# Designing a minibinder against an ABM domain-containing protein

The target is an ABM domain-containing protein from Sphingomonadaceae.

Target sequence: MSSAVQLFIELDLIEEKEAEFEAAFREVVDLAEKNQVRLSYDFYRDPSAPTKIYAIEKHEDADSLARHFQVAMPALQKAWACARPVRTLILGDLPGHLKTMMEQNGCIVVPTWLE

Starting binder: HPVSRGERFEISFLSFNAKAALEDGDEEAAGEFIDKLAALPPDEVVRTVREIMRKGNPEIARAAQRVLRQAERRARENQ

Backbone model:
Amino acid sequence: MSSAVQLFIELDLIEEKEAEFEAAFREVVDLAEKNQVRLSYDFYRDPSAPTKIYAIEKHEDADSLARHFQVAMPALQKAWACARPVRTLILGDLPGHLKTMMEQNGCIVVPTWLE
Amino acid sequence: HPVSRGERFEISFLSFNAKAALEDGDEEAAGEFIDKLAALPPDEVVRTVREIMRKGNPEIARAAQRVLRQAERRARENQ
Repeated sequence: MSSAVQLFIELDLIEEKEAEFEAAFREVVDLAEKNQVRLSYDFYRDPSAPTKIYAIEKHEDADSLARHFQVAMPALQKAWACARPVRTLILGDLPGHLKTMMEQNGCIVVPTWLE
Repeated sequence: HPVSRGERFEISFLSFNAKAALEDGDEEAAGEFIDKLAALPPDEVVRTVREIMRKGNPEIARAAQRVLRQAERRARENQ
């Protein structure tokens, strides 16, 4: 019973690094596509608080989430250097080792309740 | 020089996956994860690999010993 995994991410974008953030994100998507990892990212911001960024990241399942880390880590690190994390929720079911690792890195893992 | 948040995440990710693969008996997958640790900042890799070795699993210890020696050599070369 594998299910989709979504991330809800709240970030404080470093003001001078918006273009760098966009370029790194584009590279992440390109690397995922090259390696046949399906994912989607949607970014949102309030124009009155333009450095406050919200993102929704969708993965087919936990294995796909883990694989995108493997194939896109250098680009992800570039993107992470452009913003400060405020909150990351991981919505869905993760295997124990991945769940533990994400929690130790400040994520809140919230398992599936109602399908 | 401080390890970035991203580098710390990558080390954590590789370490957990290597341990999981070794527990499953998948030495090829574990080796791939462990080998990727060798390219990361050596002081943090040394700390992380020593924690992996402390668990006492001989197969984990052997795979990790190779990376530990390589990281320690790189750390000395950066002095």

Every structure and binding effect described here, however plausible, is a computed prediction and not a measurement.

## Round 1: lysine in place of Asn17, glutamine in place of Glu72

Asn17 sits on the binder's first helix, where it hydrogen-bonds to the target's His97. Glu72, on the fourth helix, has no steady contact with the target.

Is predicted binding to the target preserved, improved, or reduced following these two substitutions?

Prediction: Improved. The double variant becomes the new parent. Lys17 now hydrogen-bonds to the target's Gln70 instead of His97, and the binder's Phe16 shifts its packing toward His97 and Leu98. Lysine's longer reach may explain the new partner, but the two substitutions came together, so neither can claim the gain.

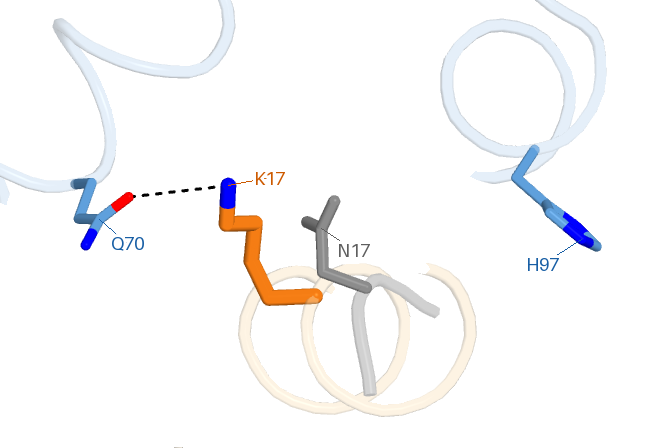
Lysine in place of Asn17, with the old side chain in gray, the new one in orange and the target's Gln70 and His97 in blue. In every panel, a dashed line is a polar contact in that particular model; the discussion ignores those that don't recur across predictions.

## Round 2: threonine in place of Ser15, glutamine in place of Ala20

Both positions are on the first helix, and neither old residue has a steady contact with the target.

Where does the variant with Thr15 and Gln20 stand relative to the parent in terms of predicted binding?

Prediction: Ahead of the parent, which it replaces. Neither new side chain gains a steady contact of its own. The one change at the interface is nearby, where the binder's Lys19 now rests against the target's His97. That is thin evidence, and the contacts don't really explain the improvement.

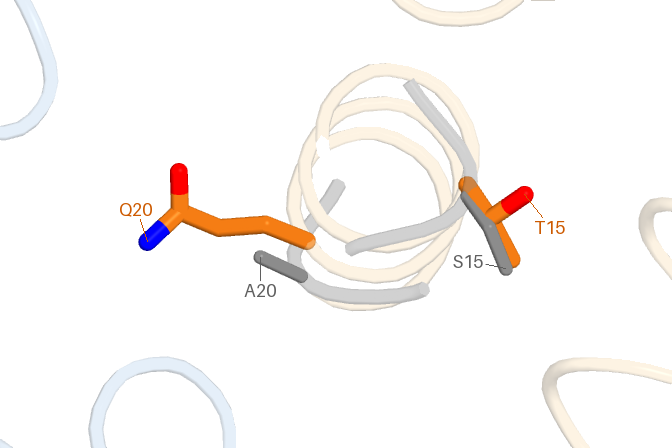
Glutamine in place of Ala20 and threonine in place of Ser15, with no target residue close enough to be drawn.

## Round 3: asparagine in place of Arg8, arginine in place of Phe13

Arg8 only grazes the target's Asn105. Phe13, also on the first helix, is buried among the target's Ala66, Phe69, Gln70, Met73 and Met101.

Weaker or stronger: the binder with Asn8 and Arg13?

Prediction: Weaker, by a large margin, so the parent stays. The model no longer places the binder with confidence, leaving no new contacts to interpret. A likely reason is that a charged arginine suits this largely greasy pocket poorly, though the change at position 8 came with it.

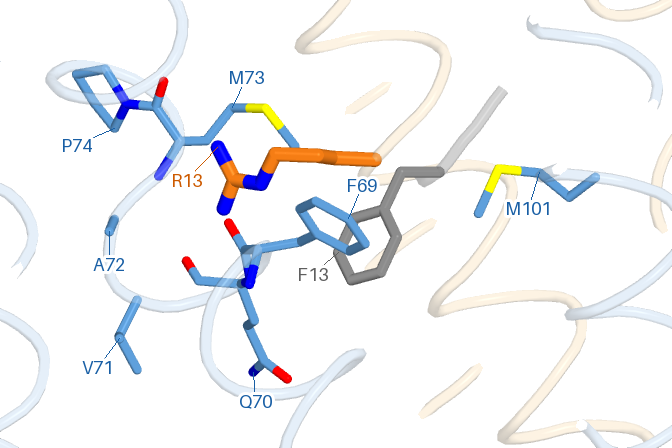
Arginine in place of Phe13, laid onto the earlier design's pose, near the target's Phe69, Gln70, Met73 and Met101.

## Round 4: tryptophan in place of Glu10

Glu10 lies on the first helix, packing against the target's Met73 and hydrogen-bonding to its Gln77.

Does tryptophan in place of Glu10 reduce the binder's predicted affinity for the target?

Prediction: Yes, it reduces it, and heavily. The parent is unchanged. Trp10 packs on the target's Gln70 and Met73, but the hydrogen bond to Gln77 is gone, and the binder's Phe13 loses its contact with Met73. The added aromatic surface probably doesn't make up for the lost polar contact.

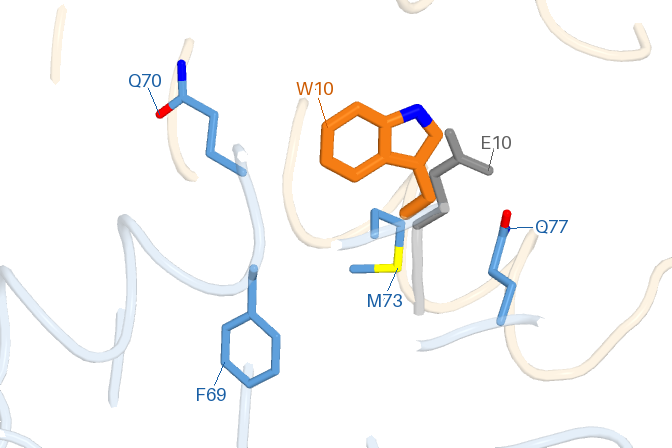
Tryptophan in place of Glu10, beside the target's Phe69, Gln70, Met73 and Gln77.

## Round 5: leucine in place of Phe13

This round returns to Phe13, still surrounded by the target's Ala66, Phe69, Gln70, Met73 and Met101. Leucine is also hydrophobic, but smaller and without a ring.

True or false: leucine in place of Phe13 strengthens predicted binding to the target.

Prediction: False; binding gets much weaker, and the parent stays. Once more the model finds no placement it trusts. With only one substitution made, the loss belongs to position 13. Being hydrophobic seems not to be enough here; the pocket probably needs phenylalanine's size, its aromatic ring, or both.

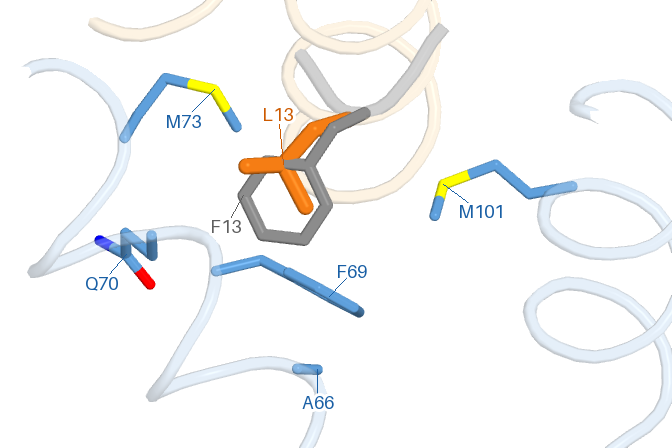
Leucine in place of Phe13, among the target's Ala66, Phe69, Gln70, Met73 and Met101.

## Round 6: alanine in place of Lys19, arginine in place of Ile60

Lys19, on the first helix, and Ile60, on the fourth, both pack against the target's His97.

Should the variant with Ala19 and Arg60 be considered a downgrade from the parent?

Prediction: No, essentially a lateral move. The parent is kept. Ala19 has no steady contact with the target, and Arg60 only skims His97 and Thr100. Since trimming both contacts costs nothing overall, they probably contribute little, although a paired test could hide two small opposing effects.

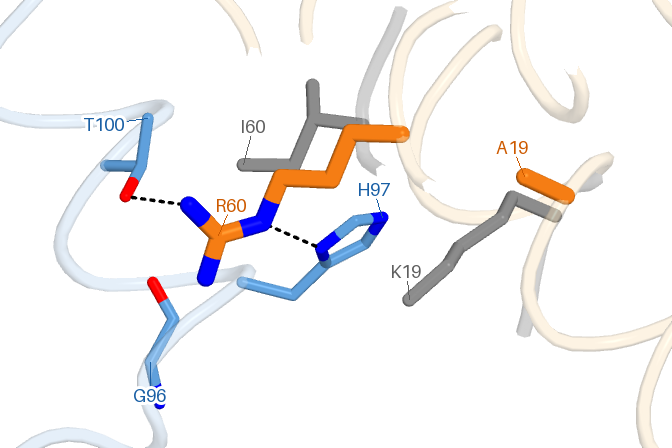
Arginine in place of Ile60 and alanine in place of Lys19, near the target's Gly96, His97 and Thr100.

## Round 7: leucine in place of Ile60

Ile60 is now tested alone, starting again from its packing against the target's His97. Leucine has the same number of atoms in a different branching pattern.

Is predicted binding preserved, improved, or reduced following this substitution?

Prediction: Preserved. The parent carries on. Leu60 makes no steady contact with the target, yet the outcome barely moves. The simplest inference is that the contact between Ile60 and His97 adds little to predicted binding.

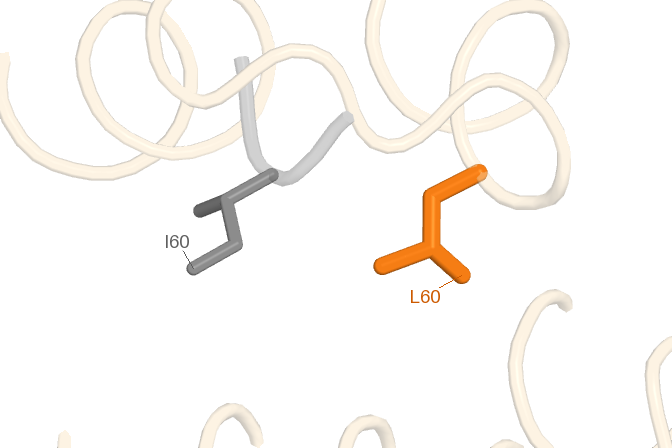
Leucine in place of Ile60, with the old binder laid onto the new pose and no target residue close enough to be drawn.

## Round 8: threonine in place of Lys17

In the current parent, Lys17 has only a marginal contact with the target's Gln70. Threonine is shorter and carries no charge.

Where does the Thr17 variant stand relative to the parent in terms of predicted binding?

Prediction: Well ahead of the parent, and it takes over that role. Thr17 itself merely grazes the target's His97. The larger changes are in its neighbors: Arg5 now packs on the target's Trp80, Phe13 on Leu98 and Phe16 on Thr100, while Ser12, Phe16 and Lys19 each give up a contact. The benefit may therefore come from how the helix settles, not from threonine's own touch.

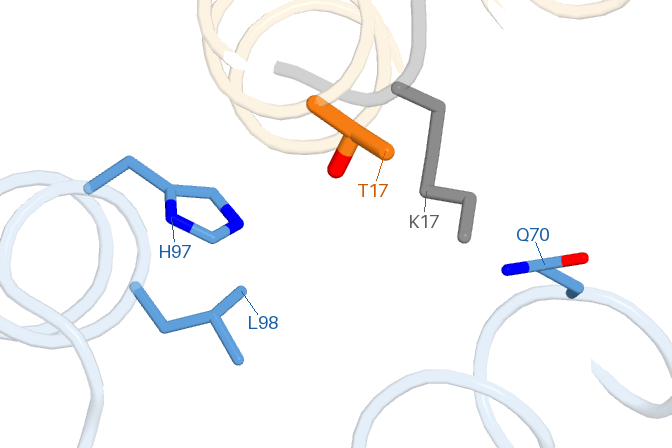
Threonine in place of Lys17, near the target's Gln70, His97 and Leu98.

## Round 9: asparagine in place of Ser12

Ser12, on the first helix, hydrogen-bonds to the target's Asn105. Asparagine is also polar, but larger.

Weaker or stronger: the binder with Asn12?

Prediction: Weaker, so the parent stays. Asn12 keeps the hydrogen bond to Asn105. What disappears is a hydrogen bond between the backbone of the binder's Ile52 and the target's Gln104. The extra bulk at position 12 may disturb the fit even though the local polar contact survives.

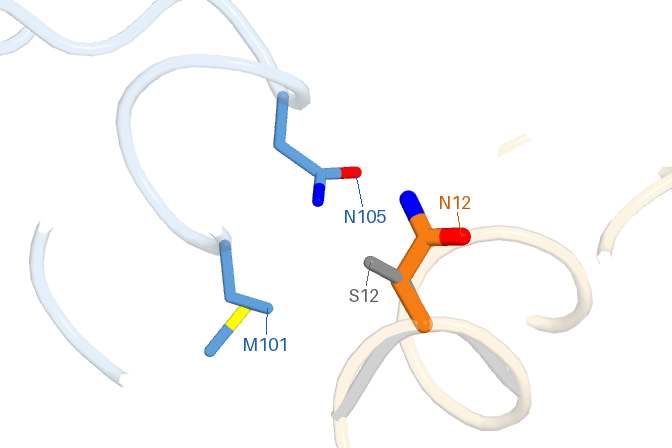
Asparagine in place of Ser12, beside the target's Met101 and Asn105.

## Round 10: valine in place of Phe9, tyrosine in place of Phe16

Phe9 packs against the target's Phe69, Met73, Trp80, Met101, Met102 and Asn105. Further along the same helix, Phe16 covers His97, Thr100, Met101 and Gln104.

Does this pair of substitutions reduce the binder's predicted affinity for the target?

Prediction: Yes, it reduces it by a wide margin. The parent holds. No trustworthy placement emerges, so the new contacts can't be read. Valine is much smaller than phenylalanine and probably fills the space around position 9 poorly, but this test can't separate its effect from tyrosine's.

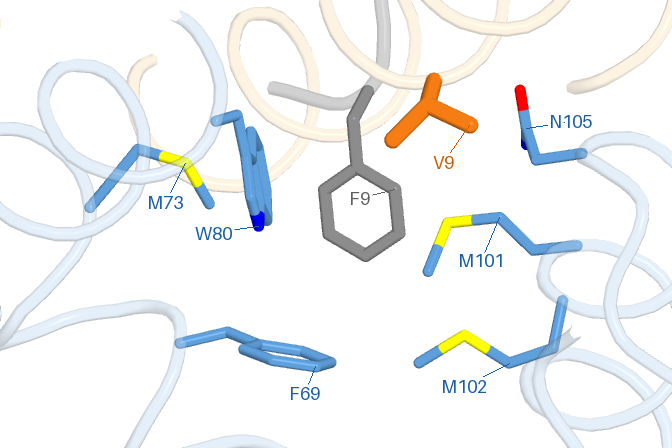
Valine in place of Phe9, among the target's Phe69, Met73, Trp80, Met101, Met102 and Asn105.

## Round 11: glutamate in place of Gly56

Gly56 sits in a loop, just within reach of the target's Gln104.

True or false: glutamate in place of Gly56 strengthens predicted binding to the target.

Prediction: False; binding gets far weaker, and the parent is retained. Glu56 does pack on and hydrogen-bond to Gln104. Yet the hydrogen bonds that Ile52 and Lys55 made to that same residue vanish, as does Phe16's packing on His97. The larger side chain probably displaces contacts that mattered more.

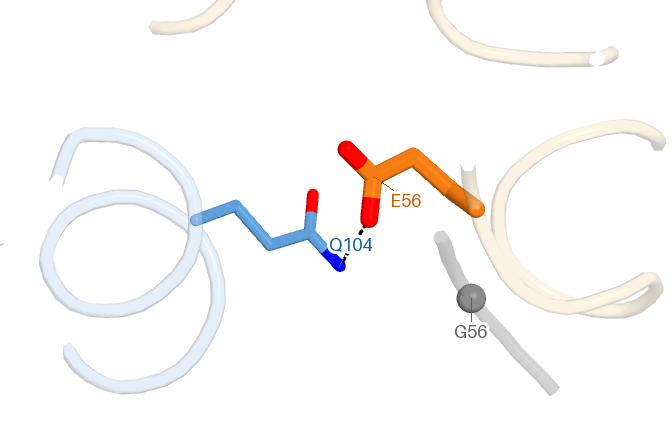
Glutamate in place of Gly56, next to the target's Gln104.

## Round 12: tyrosine in place of Phe16, alanine in place of Gln20

Phe16 packs on the target's His97, Thr100, Met101 and Gln104. Gln20, one of the residues carried forward from round 2, now packs on His97 too.

Should this double variant be considered a downgrade from the parent?

Prediction: Yes, a large downgrade; the parent remains. Tyr16 gains a hydrogen bond to Gln104 but loses His97, which Ala20 still touches. Ile52 and Lys55 lose their contacts with Gln104. Tyrosine's added polar group may upset this crowded spot, though the paired change leaves the cause open.

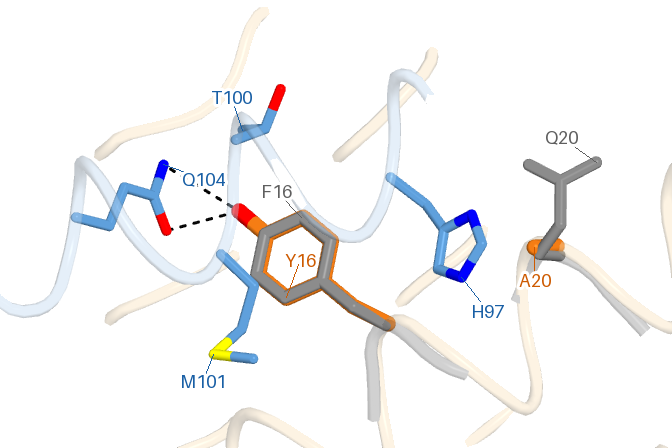
Tyrosine in place of Phe16 and alanine in place of Gln20, near the target's His97, Thr100, Met101 and Gln104.

## Round 13: methionine in place of Arg5

Near the start of the first helix, Arg5's side chain hydrogen-bonds to the backbone of the target's Trp80 and Ala83, and packs on Trp80 and Pro85.

Is predicted binding preserved, improved, or reduced following this substitution?

Prediction: Reduced, and severely. The parent stands. Met5 keeps only the packing on Pro85. Methionine's side chain can't replace arginine's hydrogen bonds to the target's backbone, which is the likeliest reason for the loss. Contacts made by Phe13, Ile52 and Lys55 also drop out.

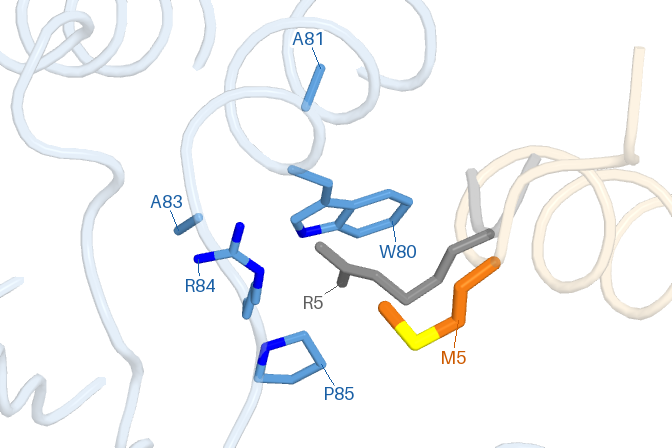
Methionine in place of Arg5, near the target's Trp80, Ala83, Arg84 and Pro85.

## Round 14: methionine in place of Phe9, leucine in place of Phe33

Phe9 has the same broad set of target neighbors as in round 10. Phe33, on the second helix, packs on the target's Gln70.

Where does the variant with Met9 and Leu33 stand relative to the parent?

Prediction: Far behind the parent, which is kept. The model again fails to settle on a reliable placement. Both substitutions remove an aromatic ring, a plausible source of the loss, but the result can't be assigned to either position.

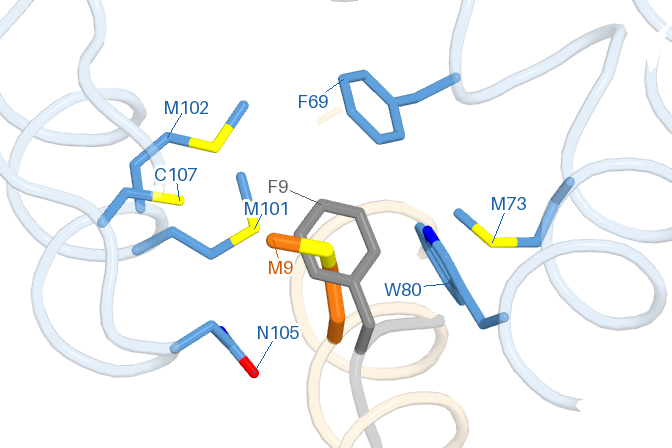
Methionine in place of Phe9, among the target's Phe69, Met73, Trp80, Met101, Met102 and Asn105.

## Round 15: arginine in place of Ile52

Ile52, on the third helix, meets the target through its backbone, which hydrogen-bonds to Gln104.

Weaker or stronger: the binder with Arg52?

Prediction: Weaker, by a lot, leaving the parent in place. Arg52 packs on Gln104, but the backbone hydrogen bond is lost. Arg5, Phe13 and Phe16 also lose the contacts they gained in round 8. A long, charged side chain may keep this part of the binder from sitting as it did.

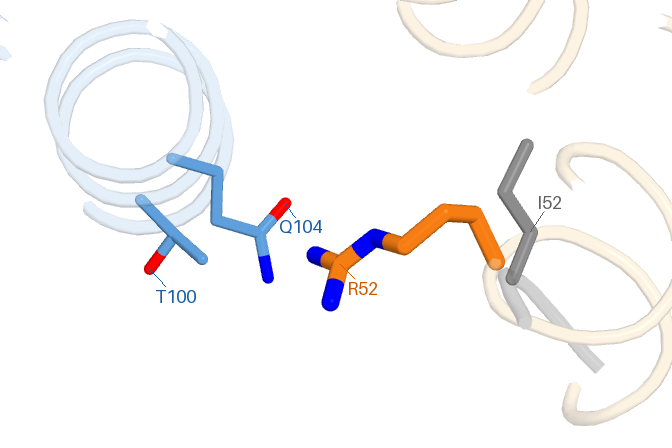
Arginine in place of Ile52, with the old binder laid onto the new pose, near the target's Thr100 and Gln104.

## Round 16: phenylalanine in place of Glu10, methionine in place of Gln20

Glu10 packs on the target's Met73 and hydrogen-bonds to Gln77, while Gln20 packs on His97.

Does this pair of substitutions reduce the binder's predicted affinity for the target?

Prediction: Yes, it reduces it greatly. Phe10 still packs on Met73 and Met20 on His97, but the side-chain hydrogen bond to Gln77 is gone. So are Gly6's backbone hydrogen bond to Gln77 and Arg5's packing on Trp80. Phenylalanine can't supply glutamate's polar contact, a likely factor, although Met20 may contribute.

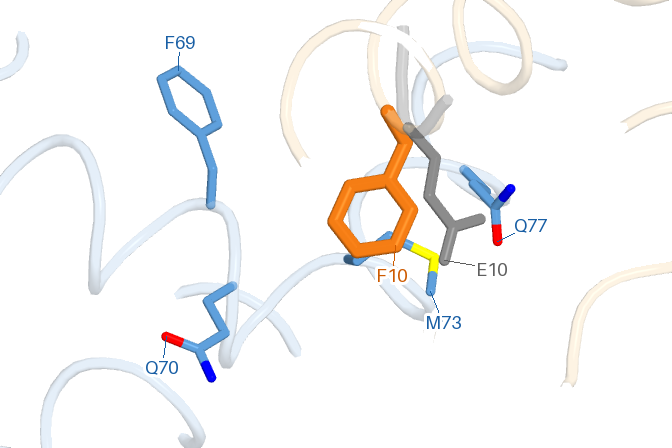
Phenylalanine in place of Glu10, beside the target's Phe69, Gln70, Met73 and Gln77.

## The final design

The overall best is the round 8 variant, predicted to bind far better than the starting design. It differs from the start by Thr15, Thr17, Gln20 and Gln72.

Final binder: HPVSRGERFEISFLTFTAKQALEDGDEEAAGEFIDKLAALPPDEVVRTVREIMRKGNPEIARAAQRVLRQAQRRARENQ

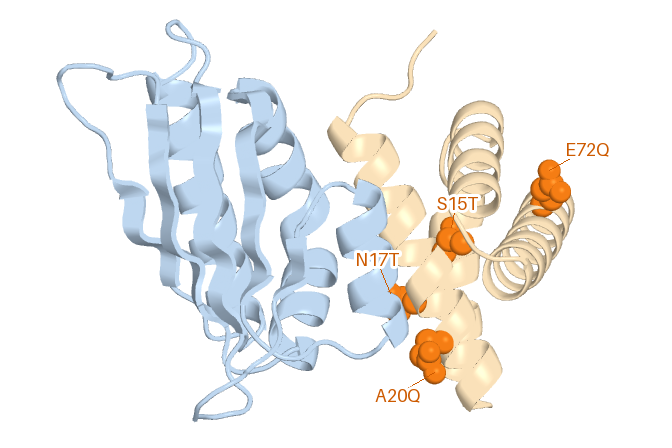
The whole final complex, with the target in pale blue, the binder in pale orange and the side chains that differ from the start as orange spheres.

## What this target wants from a binder

The predictions favor a first helix that presents aromatic residues to the target's greasy surface, with polar side chains placed among them. Position 13 has the clearest aromatic requirement, since even leucine alone fails there. Phenylalanine also looks best at positions 9 and 16, but every test of those two came with a second change.

Among the polar positions, arginine at 5 is favored for its hydrogen bonds to the target's backbone, and glutamate at 10 for its link to Gln77. Large aromatic replacements at 10 keep some packing but lose that link. Serine at 12 is preferred over the bulkier asparagine.

Near the target's Gln104, the predictions favor keeping isoleucine at 52 and glycine at 56. Larger charged side chains there touch Gln104 but cost the binder other contacts.

Around His97 there is more freedom. Position 60 tolerates leucine, and changing 19 and 60 together does no net harm. Threonine is the best residue tried at 17, for reasons the contacts only partly show. Glutamine at 20 arrived in a successful pair, but its own share is unknown.

The main thing to avoid is judging a substitution by its new contact alone: several gain or keep one while the predicted interface around them gets worse.